User: I want to learn what makes a minibinder better against one target, the RNA polymerase sigma subunit from Prevotellaceae, possibly a single domain of it. The sequences come first.
Target: MKDLGNLSHPSAKVKERYLMKIGREPLLSHDEEHELARKIRKGGSEGERAKEKLIRANLRFVVSVAKRYQHRGLALTDLIDEGNIGLIKAVERFDETRGFKFIQYAIWWIRQSILQAIAEQKHITRISLDKIGSLK
Starting binder: SKEIEILEEIKEILEEIIEDLIGELADDPNLKPYPSLKNPVMRKLSEAQSELDKVRKRIKELKAQQ

The two are predicted to dock like this:
């Protein structure tokens, strides 16, 4: 996901361009996902290119999941970034022989990365308050 | 062609349905890495994805005839 690291500038306008770009990526058929998964398992440069293609085709669905968590203390852009990490983890672990479409598997990983990020934000605040309390 | 235009519209509707179902599935507190088809949202998602594959294949076939 080399190009996604450029989301650091005026966030509203960059967010609109990002959403339009990922919405234009062609979705993959079941057979196309199967072939990409095989290449990913083989590794090498071909495997890395296959990984990038599978990720790009599913970025729009990360947004769908992230929107469900908007009011829990992280901005949508942060939720998308964390969800993308989950998507990458799913790509590395996906077993295409089980008969699922990739996103059916990936939703769990996306959600877990988002939930972890939300919990880590709350945990940092709780630790600070707990530490202050224990120093009394 | 008119058939291609209609199929492209159906494709966009299916893509929106799929996005909505993914969001609903993400709300399920019992979600697992390989969700059960007993889950009605998962069943609808699988059906929508299957229909989308058929529509995309048909569009490809029609464009190849041009």
């Amino acid at each position: 996901m080399k190009d996604l690291g450029n989301l650091s500038h005026p966030s509203a306008k960059v967010k609109e361009r990002y959403l339009m770009k990922i919405g234009r990526e062609p979705l993959l058929s079941h057979d196309e996902e199967h072939e990409l998964a095989r290449k990913i398992r083989k590794g090498g440069s071909e495997g890395e290119r296959a990984k990038e293609k599978l990720i790009r085709a599913n970025l729009r669905f990360v947004v769908s999941v992230a929107k469900r968590y908007q009011h829990r203390g992280l901005a949508l852009t942060d939720l998308i970034d964390e969800g993308n990490i989950g998507l990458i983890k799913a790509v590395e672990r996906f077993d295409e022989t089980r008969g699922f479409k990739f996103i059916q598997y990936a939703i769990w990983w996306i959600r877990q990365s988002i939930l972890q990020a939300i919990a880590e934000q709350k945990h940092i605040t709780r630790i600070s308050l707990d530490k202050i309390g224990s120093l009394k | 062609s008119k058939e291609i235009e209609i199929l492209e519209e159906i494709k966009e509707i299916l893509e929106e349905i799929i996005e909505d179902l993914i969001g609903e599935l993400a709300d399920d507190p019992n979600l697992k890495p390989y969700p059960s088809l007993k889950n009605p949202v998962m069943r609808k998602l699988s059906e929508a994805q299957s229909e989308l594959d058929k529509v995309r294949k048909r569009i490809k076939e029609l464009k190849a005839q041009q």
Where does the binder sit?

Advisor: On a largely helical patch of the target. Its greasy centre is F61, V65, I103, I107 and W108, ringed by the basic residues R60, R68, K101 and R111. The binder's helix 1 and helix 2 both reach this patch, as does the loop between them. No laboratory test stands behind any binding effect discussed here: the structures and the outcomes alike come from a structure prediction model.

User: Start with helix 1 and helix 2 together: L25→M, A26→D and M42→K. Is predicted binding to the target diminished in this mutant?

Advisor: Yes, greatly diminished, and the model no longer places the binder with confidence. In the parent sequence, binder L25 packs against target I107, A26 sits on V65 while its backbone hydrogen-bonds to Y69 and R111, and M42 covers F100 and Q104. Two of the replacements bring charge to positions that make nonpolar contacts, which may be costly, though the three can't be separated. The parent sequence is unchanged.

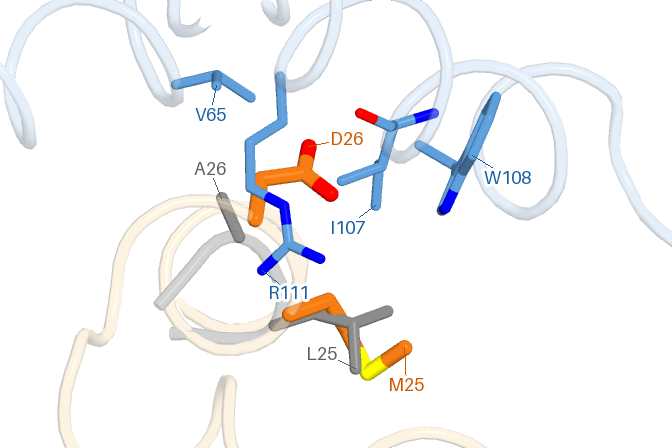
Modelled close-up of A26→D and L25→M on the parent's pose, near target V65, I107, W108 and R111; old side chains are gray, new ones orange and target residues blue. Throughout, dashed lines are the polar contacts of just the one model drawn; some don't hold up in repeat predictions, and the text doesn't count them.

User: Next, E15→W in helix 1 with L31→I and K32→E in the loop. Claim: this mutant and the parent sequence are predicted to bind about equally. True or false?

Advisor: False; the mutant is predicted to bind far worse. W15 still touches target L27 and R60 and adds F61, but it gives up the salt bridge E15 made with R60. I31 keeps W108 and R111 and loses I107. K32 hardly met W108 before, and E32 does no more. Elsewhere, S46 loses its hydrogen bond to Q104. Losing the charge pair may hurt, but these contacts don't fully explain so large a drop. The parent sequence stays.

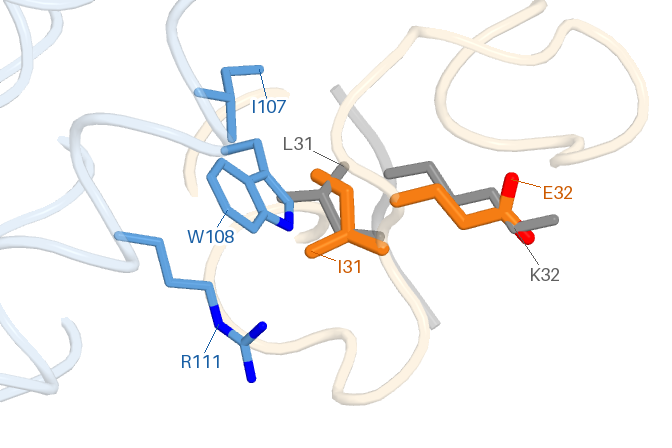
Modelled close-up of L31→I and K32→E beside target I107, W108 and R111.

User: Now D20→E and I22→R in helix 1, plus D53→E in helix 2. Tighter or looser predicted binding?

Advisor: Looser, by a wide margin, with no dependable placement for the mutant. I22 had been nestled among target F61, I103 and I107, so an arginine there probably sets a charge in a greasy pocket. D53 packed on S29 and its side chain hydrogen-bonded to the backbone of H30; glutamate keeps the charge but is longer. D20 made only slight contact with R68. The set is not carried forward.

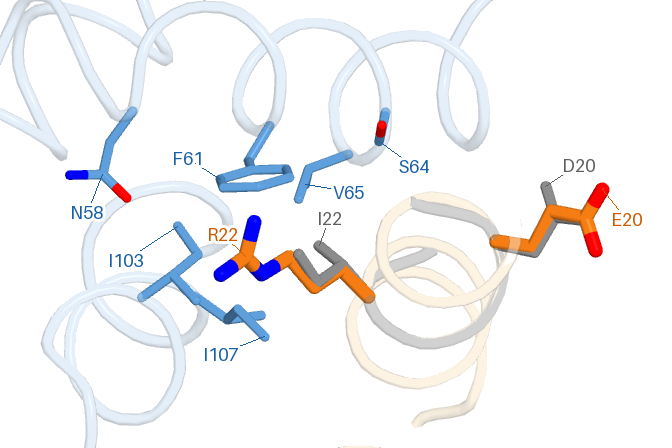
Modelled close-up of I22→R and D20→E on the parent's pose, near target N58, F61, S64, V65, I103 and I107.

User: A single replacement in helix 2: Q49→F. I'm tempted to drop it from the panel. Would that mean missing a better predicted binder?

Advisor: Yes, keep it; it is predicted to bind better. Q49 packed on target K101 and Q104 and hydrogen-bonded to Q104. F49 gives up that bond, stays on K101 and gains I103. The likely reason is that an aromatic ring suits a nonpolar neighbour better than an amide does. Because this replacement is alone, the credit is its own. The parent sequence now carries F49.

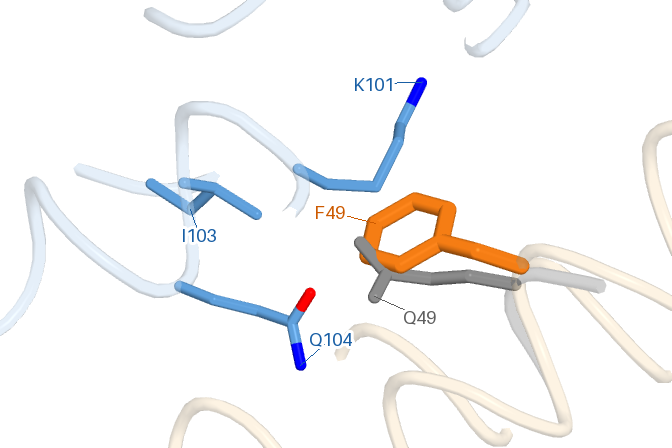
Modelled close-up of Q49→F beside target K101, I103 and Q104.

User: From that parent, take A26→M in helix 1, L37→G in the loop and F49→Y in helix 2. Does the set compromise predicted binding?

Advisor: Yes, severely, and the confident pose is lost. A26 is a small residue lying against V65, with backbone hydrogen bonds to Y69 and R111; methionine is much bulkier and may not fit. L37→G removes a side chain that packed on F100, and F49→Y adds a polar hydroxyl to the ring beside K101 and I103. Any of the three could be responsible. F49 remains in the parent sequence.

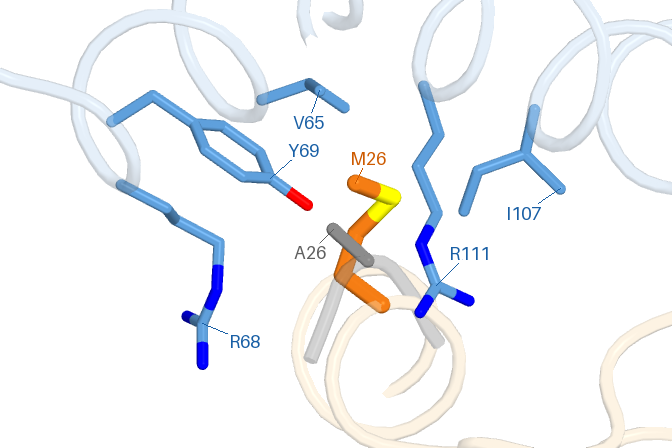
Modelled close-up of A26→M near target V65, R68, Y69, I107 and R111.

User: E19→T alone, in helix 1. Is predicted binding diminished?

Advisor: No, it is undiminished, at about the parent's level. That is instructive, because E19 had a salt bridge with target R60, a hydrogen bond to S64 and packing on F61, while T19 only grazes F61 and S64. I22 also loses I107, though D27 regains packing on R68. The model seems not to depend on a negative charge at 19. With no gain, the replacement isn't adopted here.

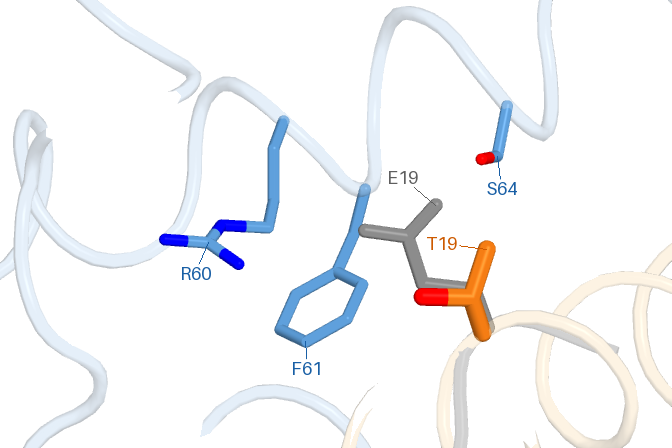
Modelled close-up of E19→T beside target R60, F61 and S64.

User: Then E19→T again, now with Y34→E in the loop and K44→R and Q65→A in helix 2. Claim: this mutant and the parent sequence are predicted to bind about equally. True or false?

Advisor: False; the mutant is predicted to bind better. Y34 packed on target R98 and Y105, whereas E34 forms a salt bridge with R98, a sensible pairing of opposite charges. Positions 44 and 65 have no steady target contact before or after. E19→T was neutral alone, so the gain probably needs one or more of the others, and Y34→E is only the most visible candidate. All four replacements join the parent sequence.

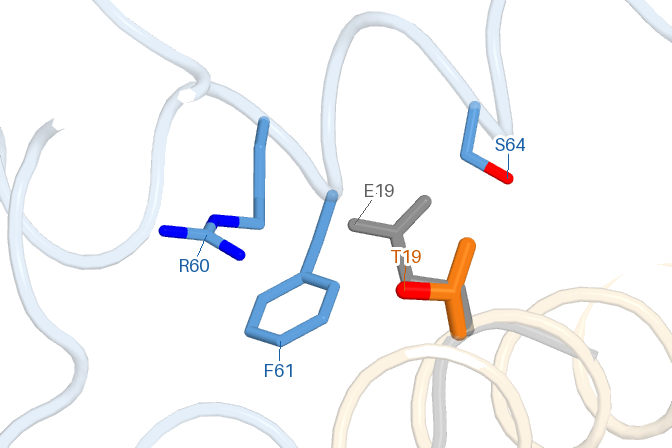
Modelled close-up of E19→T, here one of four replacements, beside target R60, F61 and S64.

User: On that new parent, try I18→L and L25→M in helix 1 with L45→R and R56→K in helix 2. Tighter or looser predicted binding?

Advisor: Looser. L18 packs on target L27 instead of F61, and M25 stays on I107. L45 packed on Q104, but R45 scarcely meets it. K56 keeps both contacts of R56: a side-chain hydrogen bond to the backbone of L27 and a salt bridge with E32. Losing F61 and the packing at 45 may explain the decline, but the set doesn't say which matters more. None of it is kept.

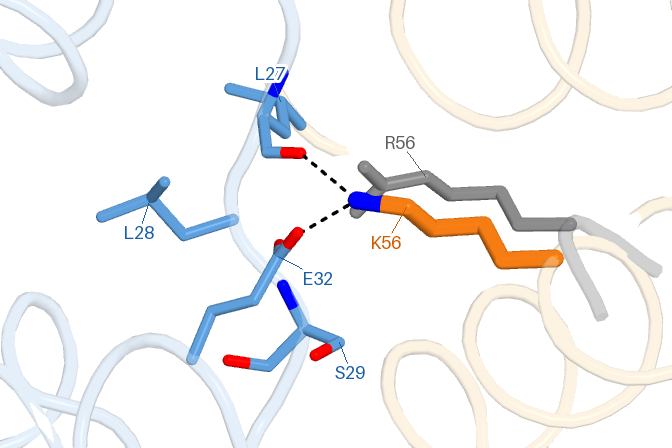
Modelled close-up of R56→K beside target L27, L28, S29 and E32.

User: Three loop replacements, K32→Y, P35→R and L37→Y, with F49→K in helix 2. I'm tempted to drop this mutant. Would that mean missing a better predicted binder?

Advisor: No, drop it; predicted binding falls a long way and the pose is no longer reliable. P35 packed on target F100, Q104 and Y105, L37 on F100, and F49 on K101 and I103. K49 would bring a positive charge towards the positive K101, a plausible source of repulsion. Still, four changes came together, so the blame is shared. The parent sequence stands.

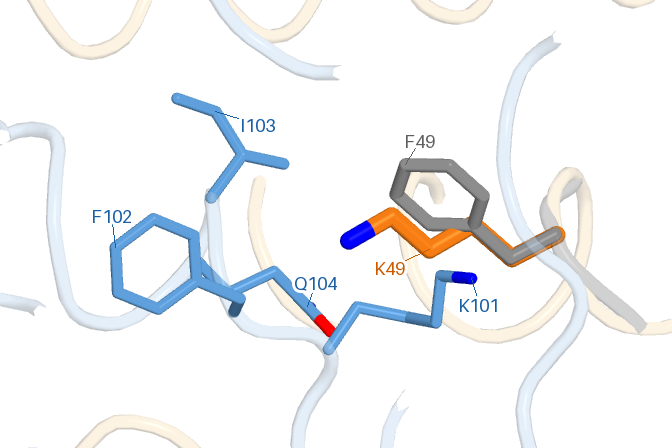
Modelled close-up of F49→K on the parent's pose, near target K101, F102, I103 and Q104.

User: R56→K by itself, in helix 2. Does it compromise predicted binding?

Advisor: No, it matches the parent sequence. K56 still hydrogen-bonds to the backbone of target L27, although the salt bridge R56 made with E32 is absent. Both side chains are positive, and that shared charge may be enough here. R56 stays, since nothing is gained.

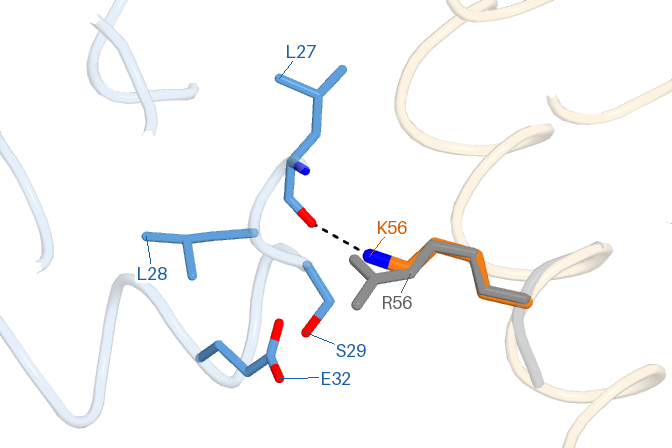
Modelled close-up of R56→K, made alone, beside target L27, L28, S29 and E32.

User: Add K38→E in the loop and S50→V in helix 2 to R56→K. Is predicted binding diminished?

Advisor: No, it is about the same. Neither 38 nor 50 has a steady target contact in either version, and K56 again keeps the L27 hydrogen bond without the E32 salt bridge. Changes that face away from the target can easily leave the prediction unmoved. The parent sequence is as before.

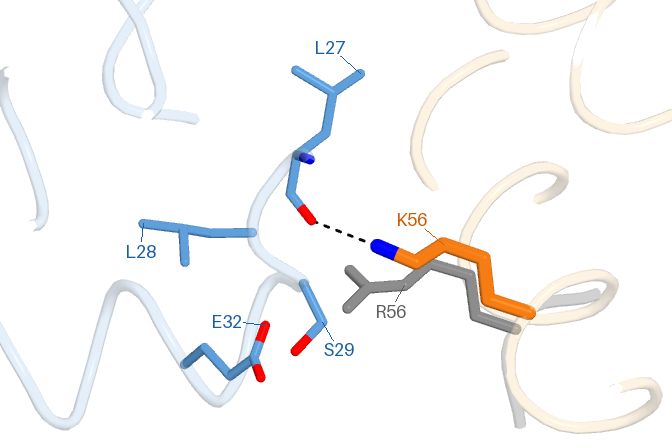
Modelled close-up of R56→K, alongside K38→E and S50→V, beside target L27, L28, S29 and E32.

User: I22→L in helix 1, with F49→I, D53→F and R56→K in helix 2. Claim: mutant and parent are predicted to bind about equally. True or false?

Advisor: False; the mutant is predicted to bind worse. L22 keeps target F61 and I103. I49 holds K101 but loses I103, perhaps because isoleucine is smaller than phenylalanine. F53 trades the hydrogen bond to the H30 backbone for packing on L27, L28 and S29, and K56 now makes only slight contact with L27. The causes can't be untangled, and the set is left out.

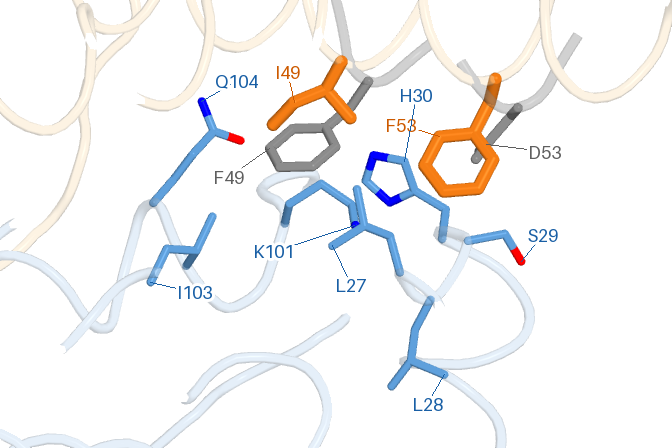
Modelled close-up of D53→F and F49→I near target L27, L28, S29, H30, K101, I103 and Q104.

User: G23→L in helix 1, with A48→V and S50→V in helix 2. Tighter or looser predicted binding?

Advisor: Tighter. G23 offered only a backbone hydrogen bond to target R68. L23 loses that but packs on S64, V65 and R68, and a nonpolar side chain beside V65 is a reasonable match. E15 also regains its salt bridge with R60. Positions 48 and 50 make no steady target contact, so L23 is the likeliest contributor, though it was never tested alone. All three enter the parent sequence.

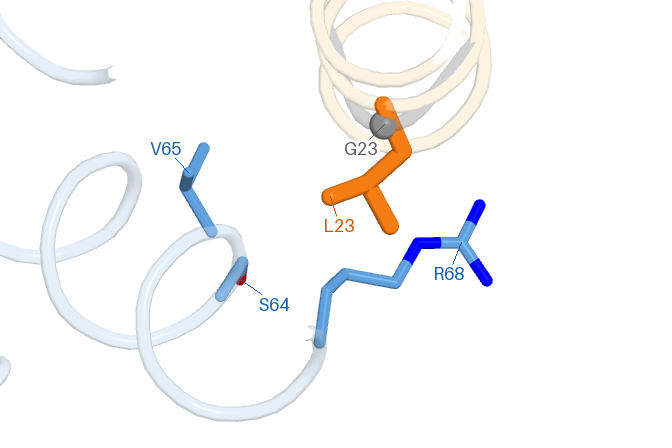
Modelled close-up of G23→L beside target S64, V65 and R68.

User: E24→Q alone, in helix 1. I'm tempted to drop it. Would that mean missing a better predicted binder?

Advisor: No, it is predicted to bind about the same. Neither E24 nor Q24 has a steady contact with the target, so removing this charge has little to act on directly. E24 is retained.

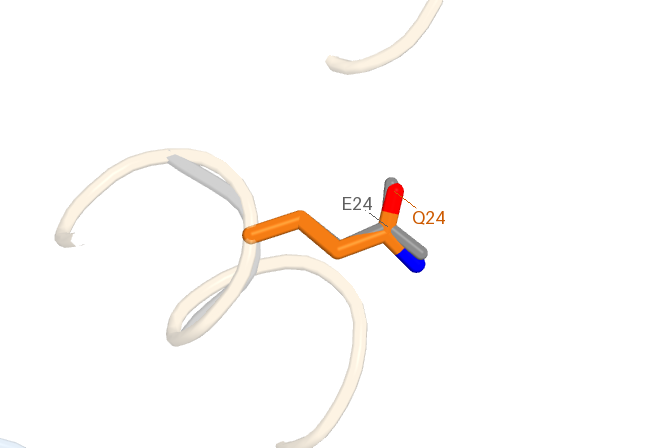
Modelled close-up of E24→Q, with no target residue near enough to be drawn.

User: E15→Q, I18→F and L25→V in helix 1, with L52→Y in helix 2. Does this set compromise predicted binding?

Advisor: Yes, it does. Q15 still packs on target L27 and hydrogen-bonds to the backbone of E25, but without a charge it can't keep the salt bridge with R60. F18 touches L27, F61 and I103, where I18 had only F61; V25 stays on I107, and Y52 gains L27. Meanwhile F49 loses I103, and D53 loses both S29 and H30. New contacts don't guarantee a better prediction. The parent sequence holds.

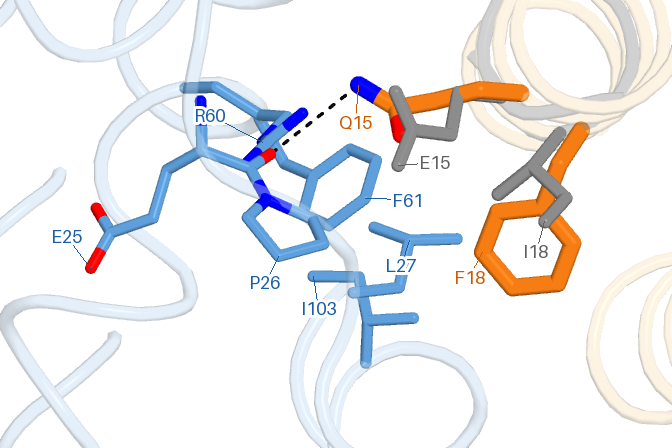
Modelled close-up of E15→Q and I18→F near target E25, P26, L27, R60, F61 and I103.

User: D27→Y at the end of helix 1, with K32→M and P35→M in the loop. Is predicted binding diminished?

Advisor: Yes, greatly. D27 made a salt bridge with target R68; Y27 packs on R68 and Y69 but has no charge to offer. M35 keeps all of P35's partners, F100, Q104 and Y105, and position 32 only brushes W108 either way. E15 loses its salt bridge with R60, and L31 loses I107. Two missing charge pairs may contribute, yet the size of the fall isn't fully explained. Nothing is carried over.

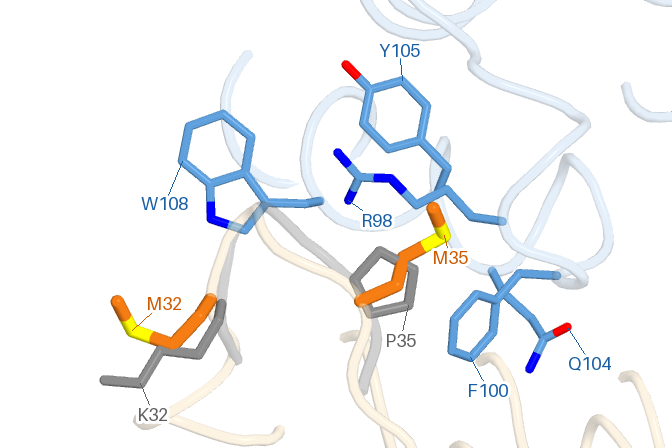
Modelled close-up of P35→M and K32→M near target R98, F100, Q104, Y105 and W108.

User: L23→D in helix 1, L31→Y in the loop, and M42→Y and F49→D in helix 2. Claim: mutant and parent are predicted to bind about equally. True or false?

Advisor: False; the mutant is predicted to bind far worse, with no trustworthy pose. L23 packed on target S64, V65 and R68, L31 on I107, W108 and R111, M42 on Q104, and F49 on K101 and I103. Two acids replace nonpolar side chains that rest partly on V65 and I103, a probable mismatch, but no single change can be blamed. The parent sequence remains.

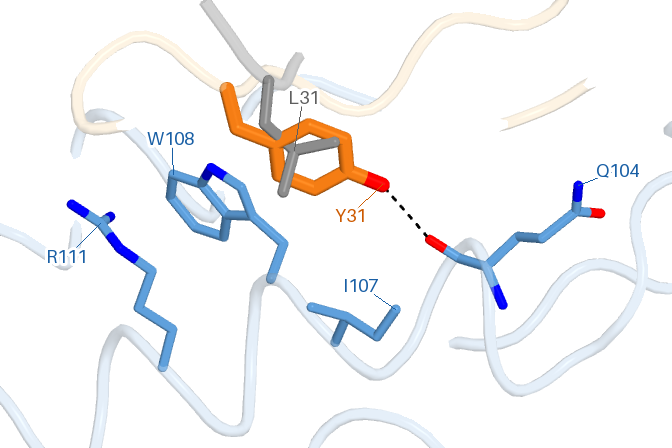
Modelled close-up of L31→Y beside target Q104, I107, W108 and R111.

User: So which sequence ends up best?

Advisor: The parent that carries Q49→F, then E19→T, Y34→E, K44→R and Q65→A, then G23→L, A48→V and S50→V. It is predicted to bind far better than the starting binder.
Final binder: SKEIEILEEIKEILEEIITDLILELADDPNLKPEPSLKNPVMRRLSEVFVELDKVRKRIKELKAAQ

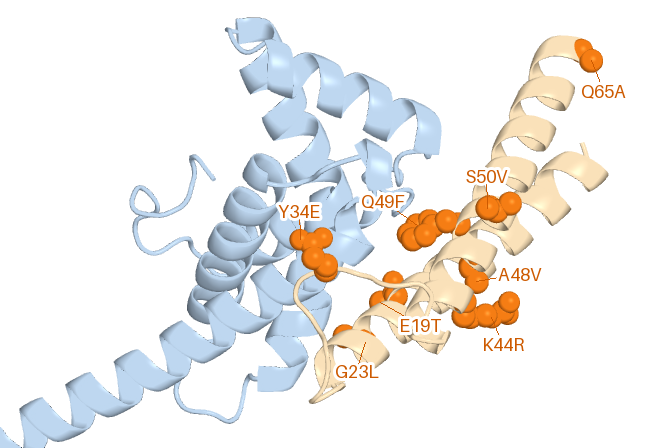
The whole modelled complex, target pale blue and binder pale orange, with side chains that differ from the start as orange spheres.

User: What does this target want from a binder, then?

Advisor: The predictions favor a nonpolar core with charges at its rim. In helix 1, I22 covers target F61, I103 and I107, and L23 covers V65; arginine at 22 and aspartate at 23 both appear in sets that fail badly. Position 26 seems to want a small residue, since aspartate and methionine each came with a lost pose. In helix 2, position 49 favors phenylalanine: that gain is isolated, while tyrosine, lysine, isoleucine and aspartate all sit in losing sets. In the loop, L31, P35 and L37 cover I107, W108, F100 and Y105, and no set that alters them does well.

At the rim, acids at 15 and 27 pair with R60 and R68, and every set that removes either one declines. E34 facing R98 comes with a gain, though a shared one. Position 19 doesn't need its acid, and position 56 accepts lysine or arginine. Avoid putting charge into the greasy centre, and don't judge a design by its number of contacts. Most of these lessons rest on combined replacements, so only Q49→F, E19→T, R56→K and E24→Q speak for themselves.